# A helical minibinder on an Enterococcus DUF4279 protein

The binder covers two adjoining surfaces of a DUF4279 domain-containing protein from Enterococcus. One is a sheet face that mixes hydrophobic, polar and charged side chains. The other is a rim of short helices and loops rich in nonpolar residues.

Target sequence: MDETKLPIIEISLVLSSRTMETTKITDLLQIDPTTERSIDDWPDVIKNNTNLFTELKPRNEWNWTTKFQKCISVNEALLELINQFNKSITKINEISEEFSIGKSVTVLVHAKSFNMPEIGLEINTIEFLNRIKAPIYFDIYTY

Starting binder sequence: SERYEQVLSGVRRFFRVARYGDDQEVLASVGILLIALQEGNADLDKVERALRKIRRKVFRGEPVSAEETKRAVQ

Computed backbone of the complex, before any changes:
Amino acid sequence: MDETKLPIIEISLVLSSRTMETTKITDLLQIDPTTERSIDDWPDVIKNNTNLFTELKPRNEWNWTTKFQKCISVNEALLELINQFNKSITKINEISEEFSIGKSVTVLVHAKSFNMPEIGLEINTIEFLNRIKAPIYFDIYTY
Amino acid sequence: SERYEQVLSGVRRFFRVARYGDDQEVLASVGILLIALQEGNADLDKVERALRKIRRKVFRGEPVSAEETKRAVQ
Repeated sequence: MDETKLPIIEISLVLSSRTMETTKITDLLQIDPTTERSIDDWPDVIKNNTNLFTELKPRNEWNWTTKFQKCISVNEALLELINQFNKSITKINEISEEFSIGKSVTVLVHAKSFNMPEIGLEINTIEFLNRIKAPIYFDIYTY
Repeated sequence: SERYEQVLSGVRRFFRVARYGDDQEVLASVGILLIALQEGNADLDKVERALRKIRRKVFRGEPVSAEETKRAVQ
């Protein structure tokens, strides 16, 4: 029953490196990504451009994206990520420190304006983000 | 200018989202918009319309074309 125009909320944990291959990240964590992209696989139009801002240049990117995307609460959607990674925080931080792996959490929201989801972070969600030492970014689009 | 920064901010935000997905045409399309802005000759209205179109297509599950995007901002 998918006709209700529920918001789409997509949460990703992103681990990135200029040098480490994503298969190595998988080996170290023993957790498969949902998607991954090698620097070599970036579109040529981007790879061949020398003028990109440094923070936007291609990196090897290991992404784990939530399966549950239709919901009414950003915090509820984040619980799937927390449940997946809560026991791995120490390992992720050790790898990140040792190999200079970038970490971030991204939240994509697509919603009708009259059906905007609840956008709030509960204390335990904030504590998780603090423990994993990852910034959170939001991209919210209404149509 | 303020308008430039607002348009750039929107493109940069969606570029971050696009790089984590698995659709090469979406990533290439948003990258084209970013490059156009960085080169300094972009028509800001065209870039903003192109970004909105890409977002809409992604939401609807419709295909995105980097070639179409390139033509839209030339």

The 74-residue binder has three helices. Helix 1 spans sheet and rim, helix 2 follows the rim, and helix 3 meets the sheet near target H110 and Y141. All structures and binding outcomes here are predictions, with no experimental measurements behind them.

Each variant is compared with the parent sequence, the best design so far, and its mutations are carried forward only if it improves on that parent. Residues belong to the binder unless marked as the target's.

## The rim and the loop after helix 1

The first variant combines F14L in helix 1 with I35L in helix 2, and its predicted affinity is much lower. I35 rests against target V45 and N49, whereas leucine only grazes them and target L52, suggesting that branching matters on the rim. Position 14 exchanges a faint contact with target D139 for one with target Y141. Neither mutation can be blamed alone.

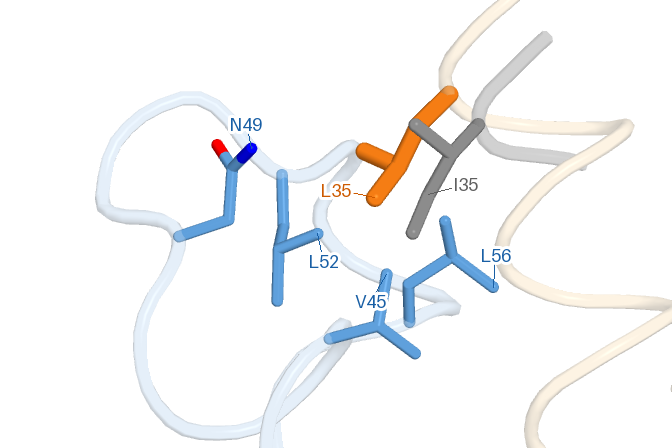
I35L beside target V45, N49 and L52, with the old side chain gray, the new one orange and target residues blue. In every panel, a dashed line is a polar contact in that particular model; the discussion ignores those that don't recur across predictions.

D22Y in the loop, with G31L in helix 2, is computed to be strongly unfavorable. Y22 hydrogen-bonds to target Y141 and makes a backbone hydrogen bond with target R37, while L31 meets target W42 and I46. However, F15 loses those same two rim residues, and V17 leaves target L108. Bulk at position 31 may displace an existing fit.

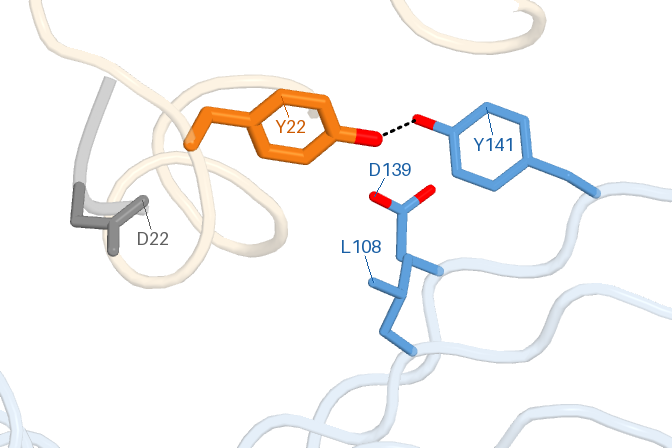
D22Y near target L108, D139 and Y141, with the old binder laid onto the new pose.

## The sheet face and its border with the rim

With E2R and Y20R in helix 1 and Q24N in helix 2, predicted affinity is much higher, and all three enter the parent sequence. Y20 lies against target V14, E61, N63 and T106. Arginine keeps contact with target V14 and T106, adding a hydrogen bond to that threonine and a salt bridge to target D139. Its aliphatic stem and charged tip seem well matched to this mixed surface. Position 2 has no steady target contact and N24 repeats the interactions of Q24, so R20 is the likeliest contributor, though it is not tested alone.

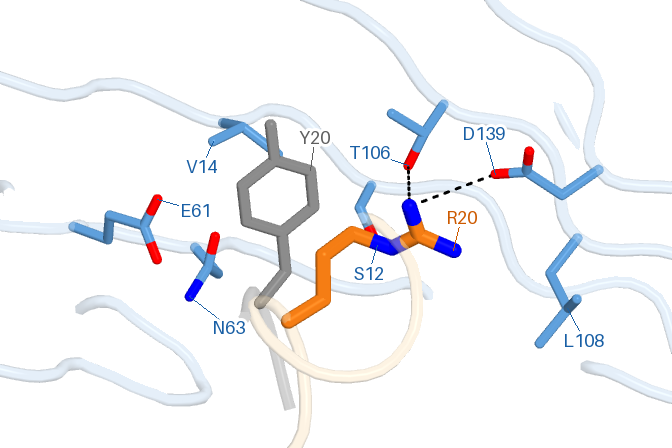
Y20R among target V14, E61, N63, T106 and D139.

Two helix 2 mutations, A28L and E39W, lower predicted affinity sharply. L28 extends alanine's contact with target P43 to target V45, and W39 leans on target N49, which glutamate only brushes. Meanwhile I32 loses target V45, and Q38 loses a hydrogen bond to the backbone of target F53. The larger side chains may gain their contacts at their neighbors' expense.

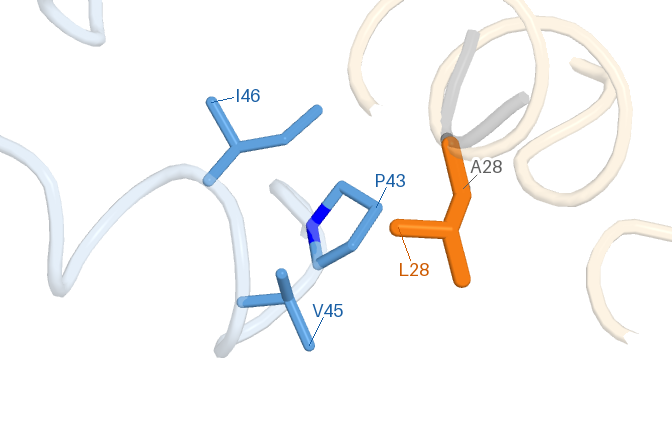
A28L beside target P43, V45 and I46.

Pairing R13Q in helix 1 with D23F in the loop is computed to be highly unfavorable. Both original residues are peripheral, while Q13 reaches target F138 and F23 lies against target R37, D41 and W42. The binder shifts, breaking the salt bridge from R16 to target D139 and bringing R19 near the like charge of target R37. The new contacts apparently fail to repay that disruption.

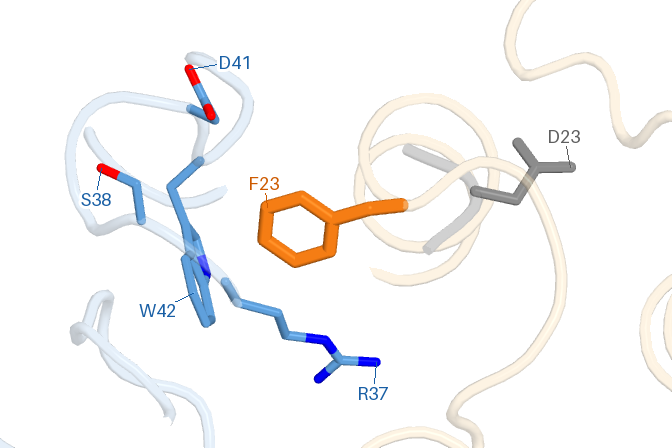
D23F beside target R37, D41 and W42.

Predicted affinity is far lower for the reversion R20Y combined with F59R in helix 3. Tyrosine still touches target V14 and T106 but cannot form the salt bridge to target D139. F59 covers target L108, H110 and Y141, a patch suited to an aromatic ring, whereas R59 finds no lasting partner. Either loss could matter.

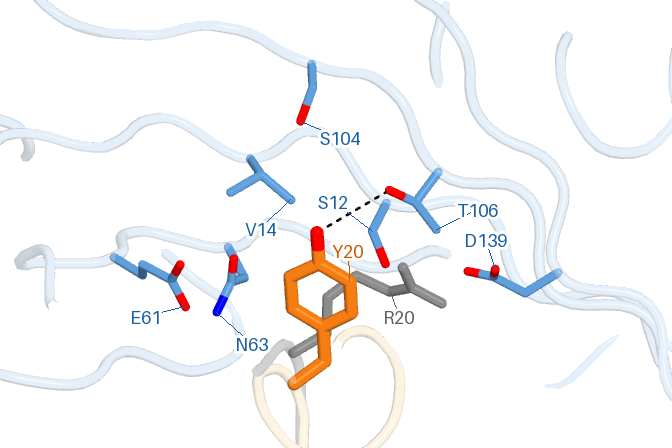
R20Y among target V14, T106 and D139.

R20V together with L27G in helix 2 also gives much lower predicted affinity. The short valine keeps none of arginine's contacts on the sheet. Glycine removes the side chain lying against target R37, W42 and P43. The binder moves, and although R55 now pairs with target D139, R16 no longer does.

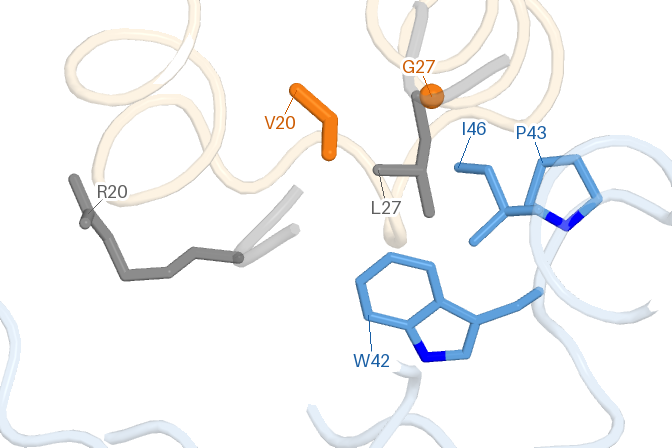
R20V and L27G with target W42, P43 and I46, the old binder laid onto the new pose.

R19L in helix 1 and N24K in helix 2 leave predicted affinity essentially unchanged, so the parent sequence stays. L19 gives up the salt bridge to target E61 but retains contact with target W42 and E61 and the backbone hydrogen bond to target R37. K24 still touches target P43 but loses hydrogen bonds to target R37 and D41. These polar interactions may be worth little, or their loss may be offset by removing R19's charge from beside target R59.

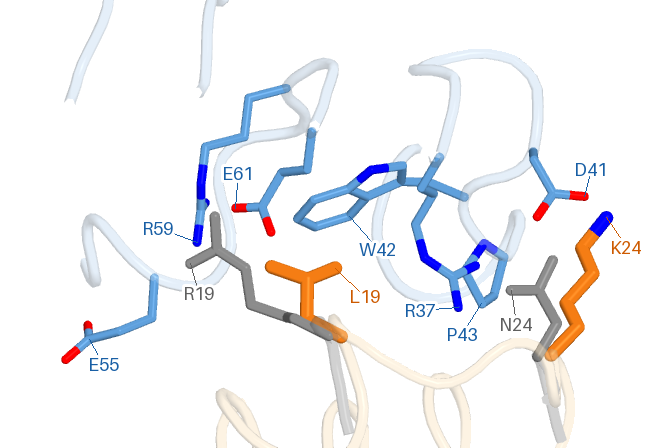
R19L and N24K near target R37, D41, W42, P43, R59 and E61.

## Helices 1 and 3 across the sheet

The combination of F15G, R16E and E39A is computed to be very unfavorable. The variant cannot be placed reliably on the target, so only the old contacts offer clues. Glycine removes the F15 ring from target W42, I46 and L56 and may destabilize helix 1. Glutamate reverses the charge of R16, which pairs with target D139 and lies against target Y137. E39, in helix 2, has only a slight contact with target N49 to lose.

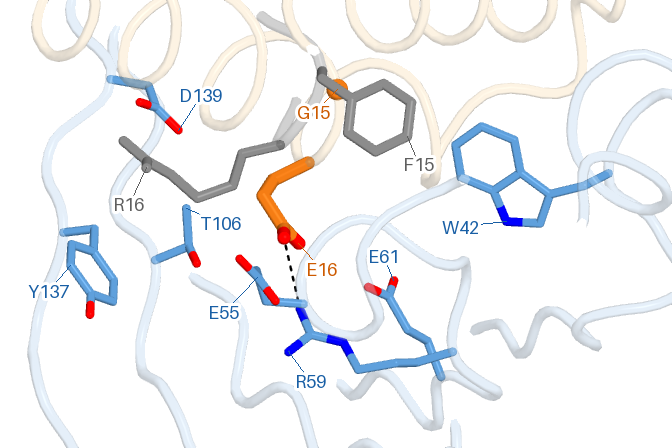
R16E and F15G with target W42, E55, Y137 and D139.

R13K and A18K, both in helix 1, give much lower predicted affinity. Position 13 remains marginal near target D139, and K18 loses alanine's light touch on target R37. The larger effect appears indirect: the binder shifts, and both R16 and R20 lose their salt bridges to target D139. Even positions with little contact may influence how a helix sits.

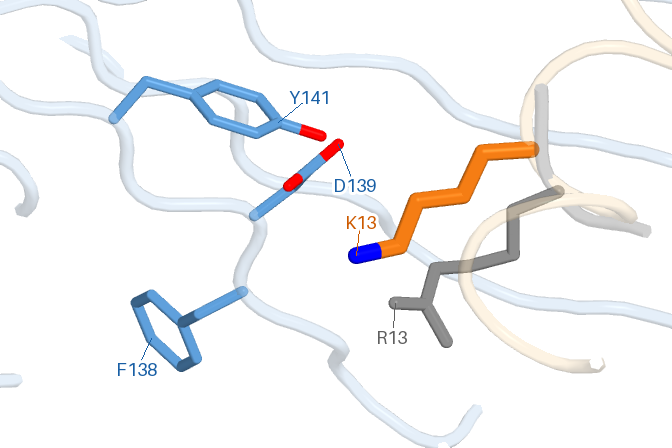
R13K near target F138, D139 and Y141, with the old binder laid onto the new pose.

D22P in the loop and R55I in helix 3 are computed to be favorable, and both join the parent sequence. Their contacts hardly explain why: position 22 still grazes target R37, and position 55 still rests on target Y141. Elsewhere, Q38 gains a hydrogen bond to target N49. Proline may stiffen the loop, and isoleucine may suit the aromatic ring, but their effects cannot be separated.

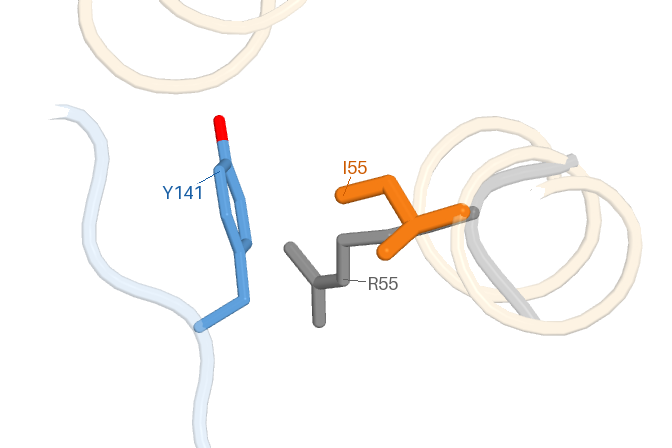
R55I against target Y141.

## The ends of helices 1 and 2

Predicted affinity is lower with R20E and Q38R. Glutamate preserves contact with target V14 and the hydrogen bond to target T106, but loses the salt bridge to target D139, supporting a role for positive charge here. In helix 2, R38 lies along target L52 and F53 without glutamine's hydrogen bonds to target N49 and the backbone of target T50 and L52.

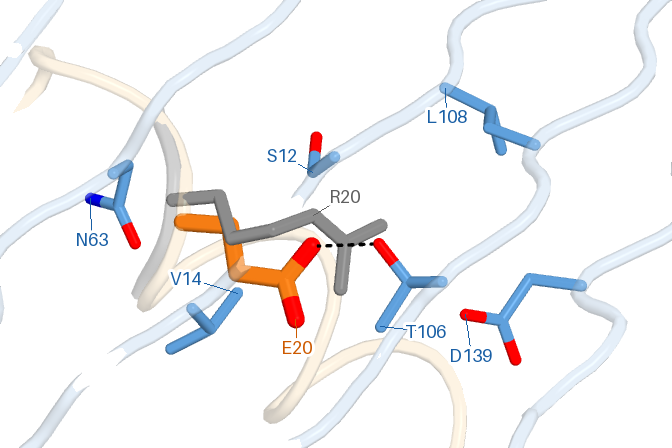
R20E among target V14, N63, T106 and D139.

Y4G and R19Y, at opposite ends of helix 1, are computed to be unfavorable. Glycine removes a glancing contact with target F53. Y19 keeps contact with target W42 and E61 but loses the salt bridge to the latter. Since the earlier R19L variant tolerates that loss, tyrosine's bulk or glycine's flexibility is a more plausible cause. The rim also loosens, with L34 leaving target F53 and Q38 losing its bond to target N49.

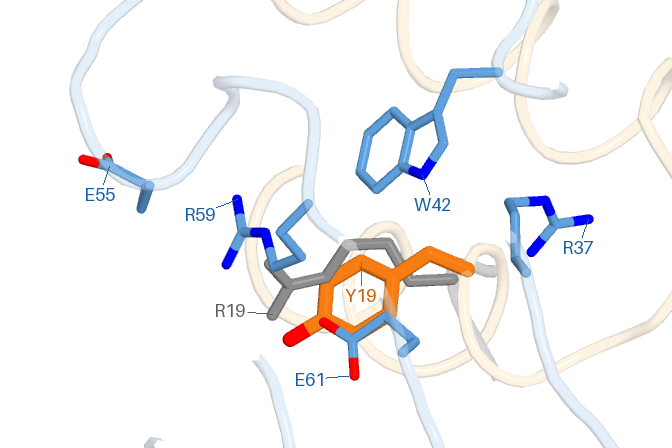
R19Y beside target R37, W42 and E61.

For L27Q, Q38A and F59K together, predicted affinity is far lower. No dependable binding arrangement emerges. The mutations put a polar group where leucine meets target W42 and P43, delete the amide that bonds to the target loop, and remove the ring covering target L108, H110 and Y141. Weakening several separate sites at once probably leaves too little to position the binder.

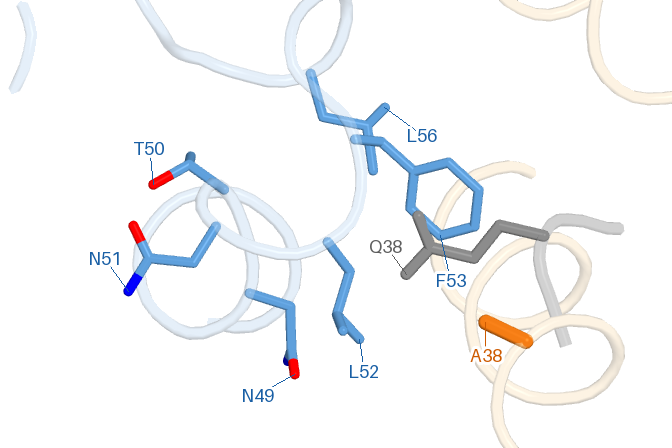
Q38A with target N49, T50, L52 and F53.

## Side chains along the rim and neighboring strands

Shortening two helix 1 residues through F15V and R16A lowers predicted affinity. Valine keeps target E55 and L56 but does not reach target W42 and I46 as phenylalanine does. Alanine loses both target Y137 and the salt bridge to target D139. New contacts elsewhere, including V17 with target Y141, apparently do not compensate.

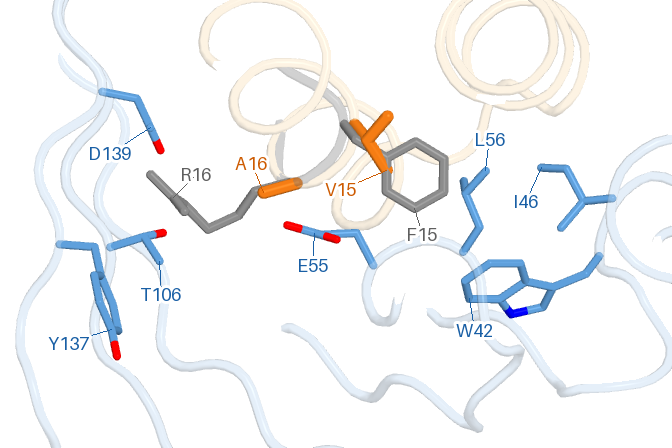
F15V and R16A with target W42, I46, L56, Y137 and D139.

Trimming helix 2 with L27A and I32V is computed to be strongly unfavorable. Where leucine fits against target R37, W42 and P43, alanine only skims target P43 and I46. V32 scarcely reaches target V45, isoleucine's partner. Like the glycine and glutamine variants, this suggests that position 27 needs nonpolar bulk, although each carries other mutations.

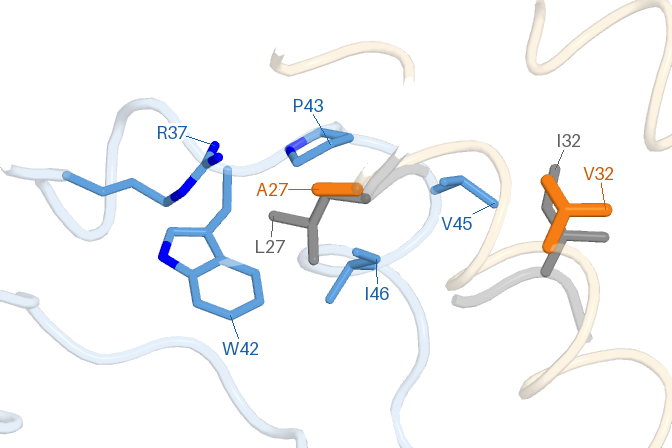
L27A and I32V along target R37, W42, P43 and V45.

The variant with R12V and N24Y has lower predicted affinity. In helix 1, V12 trades a salt bridge with target E55 for contact with target L56. Y24 stays on target P43 but bonds to the backbone of target D44 instead of to target R37 and D41. The N24K variant loses those original bonds without a net penalty, which points toward the missing charge at position 12 or tyrosine's size. R19 also loses its backbone hydrogen bond to target R37.

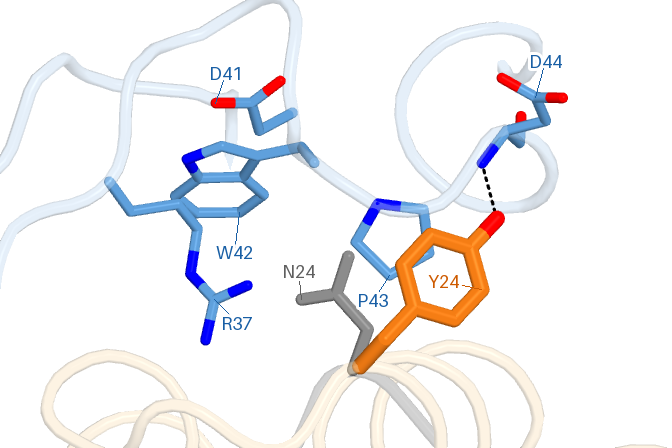
N24Y near target R37, D41, P43 and D44.

F14L with Q38N is computed to be unfavorable. In this parent sequence F14 rests on target Y141, which leucine only brushes. Asparagine touches target L52 and F53 but makes none of glutamine's hydrogen bonds to that loop. Being one methylene shorter, it probably cannot place its amide in the same spot.

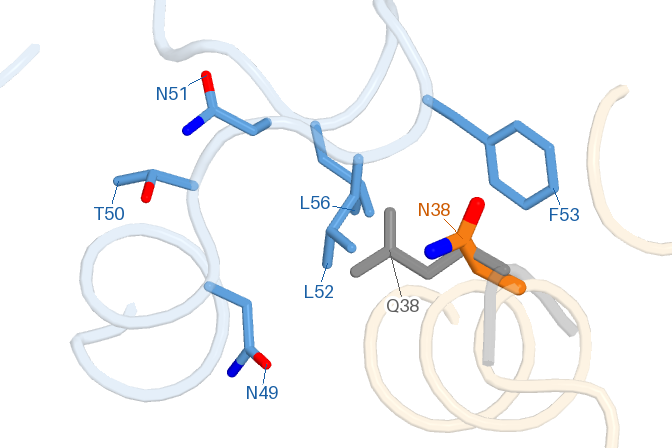
Q38N beside target N49, T50, L52 and F53.

Combining L8Q, F14Y and R19L in helix 1 makes predicted affinity much lower. The bound arrangement is too uncertain to assign new contacts. Glutamine replaces a nonpolar partner of target F53, and tyrosine adds a hydroxyl to the ring that meets target Y141. Because R19L is tolerated in an earlier background, these two mutations are the stronger suspects.

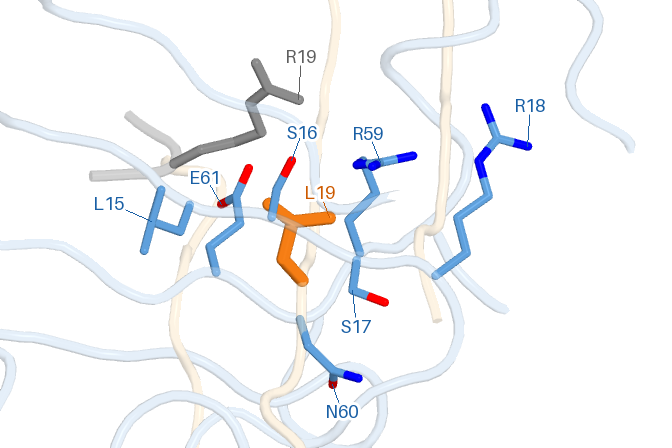
R19L near target R59, N60 and E61, with the variant laid onto the earlier design's pose.

## The whole interface

The best design carries E2R, Y20R, D22P, Q24N and R55I. Its predicted affinity is much higher than that of the starting binder, and its interface is modelled with confidence.

Final binder sequence: SRRYEQVLSGVRRFFRVARRGPDNEVLASVGILLIALQEGNADLDKVERALRKIIRKVFRGEPVSAEETKRAVQ

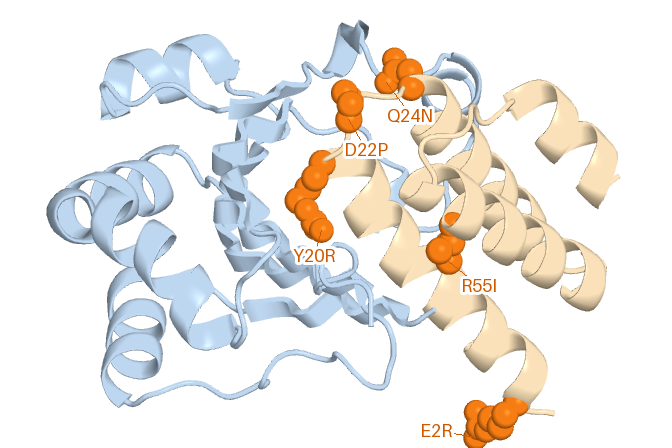
The final complex, with the target pale blue, the binder pale orange and side chains that differ from the start as orange spheres.

Because the mutations come in groups, preferences at single positions remain inferences. On the sheet, the predictions favor arginines at positions 16 and 20 to pair with target D139, and phenylalanines at 14 and 59 around target Y141. Isoleucine at 55 is favored in combination with proline at loop position 22.

On the rim, they favor substantial nonpolar side chains: F15 and L27 around target W42, I32 and I35 against target V45, and L8 against target F53. R12 supplies a charge partner for target E55, and Q38 has the length and amide group to hydrogen-bond with the target loop. Positions 19 and 24 tolerate leucine and lysine together, though variants with tyrosine at either fare worse.

The predictions disfavor shrinking the nonpolar anchors, making them polar, or removing positive charge near target D139. They also disfavor added bulk around positions 18, 22, 23, 28, 31 and 39, where variants with larger side chains lose established contacts elsewhere in the interface.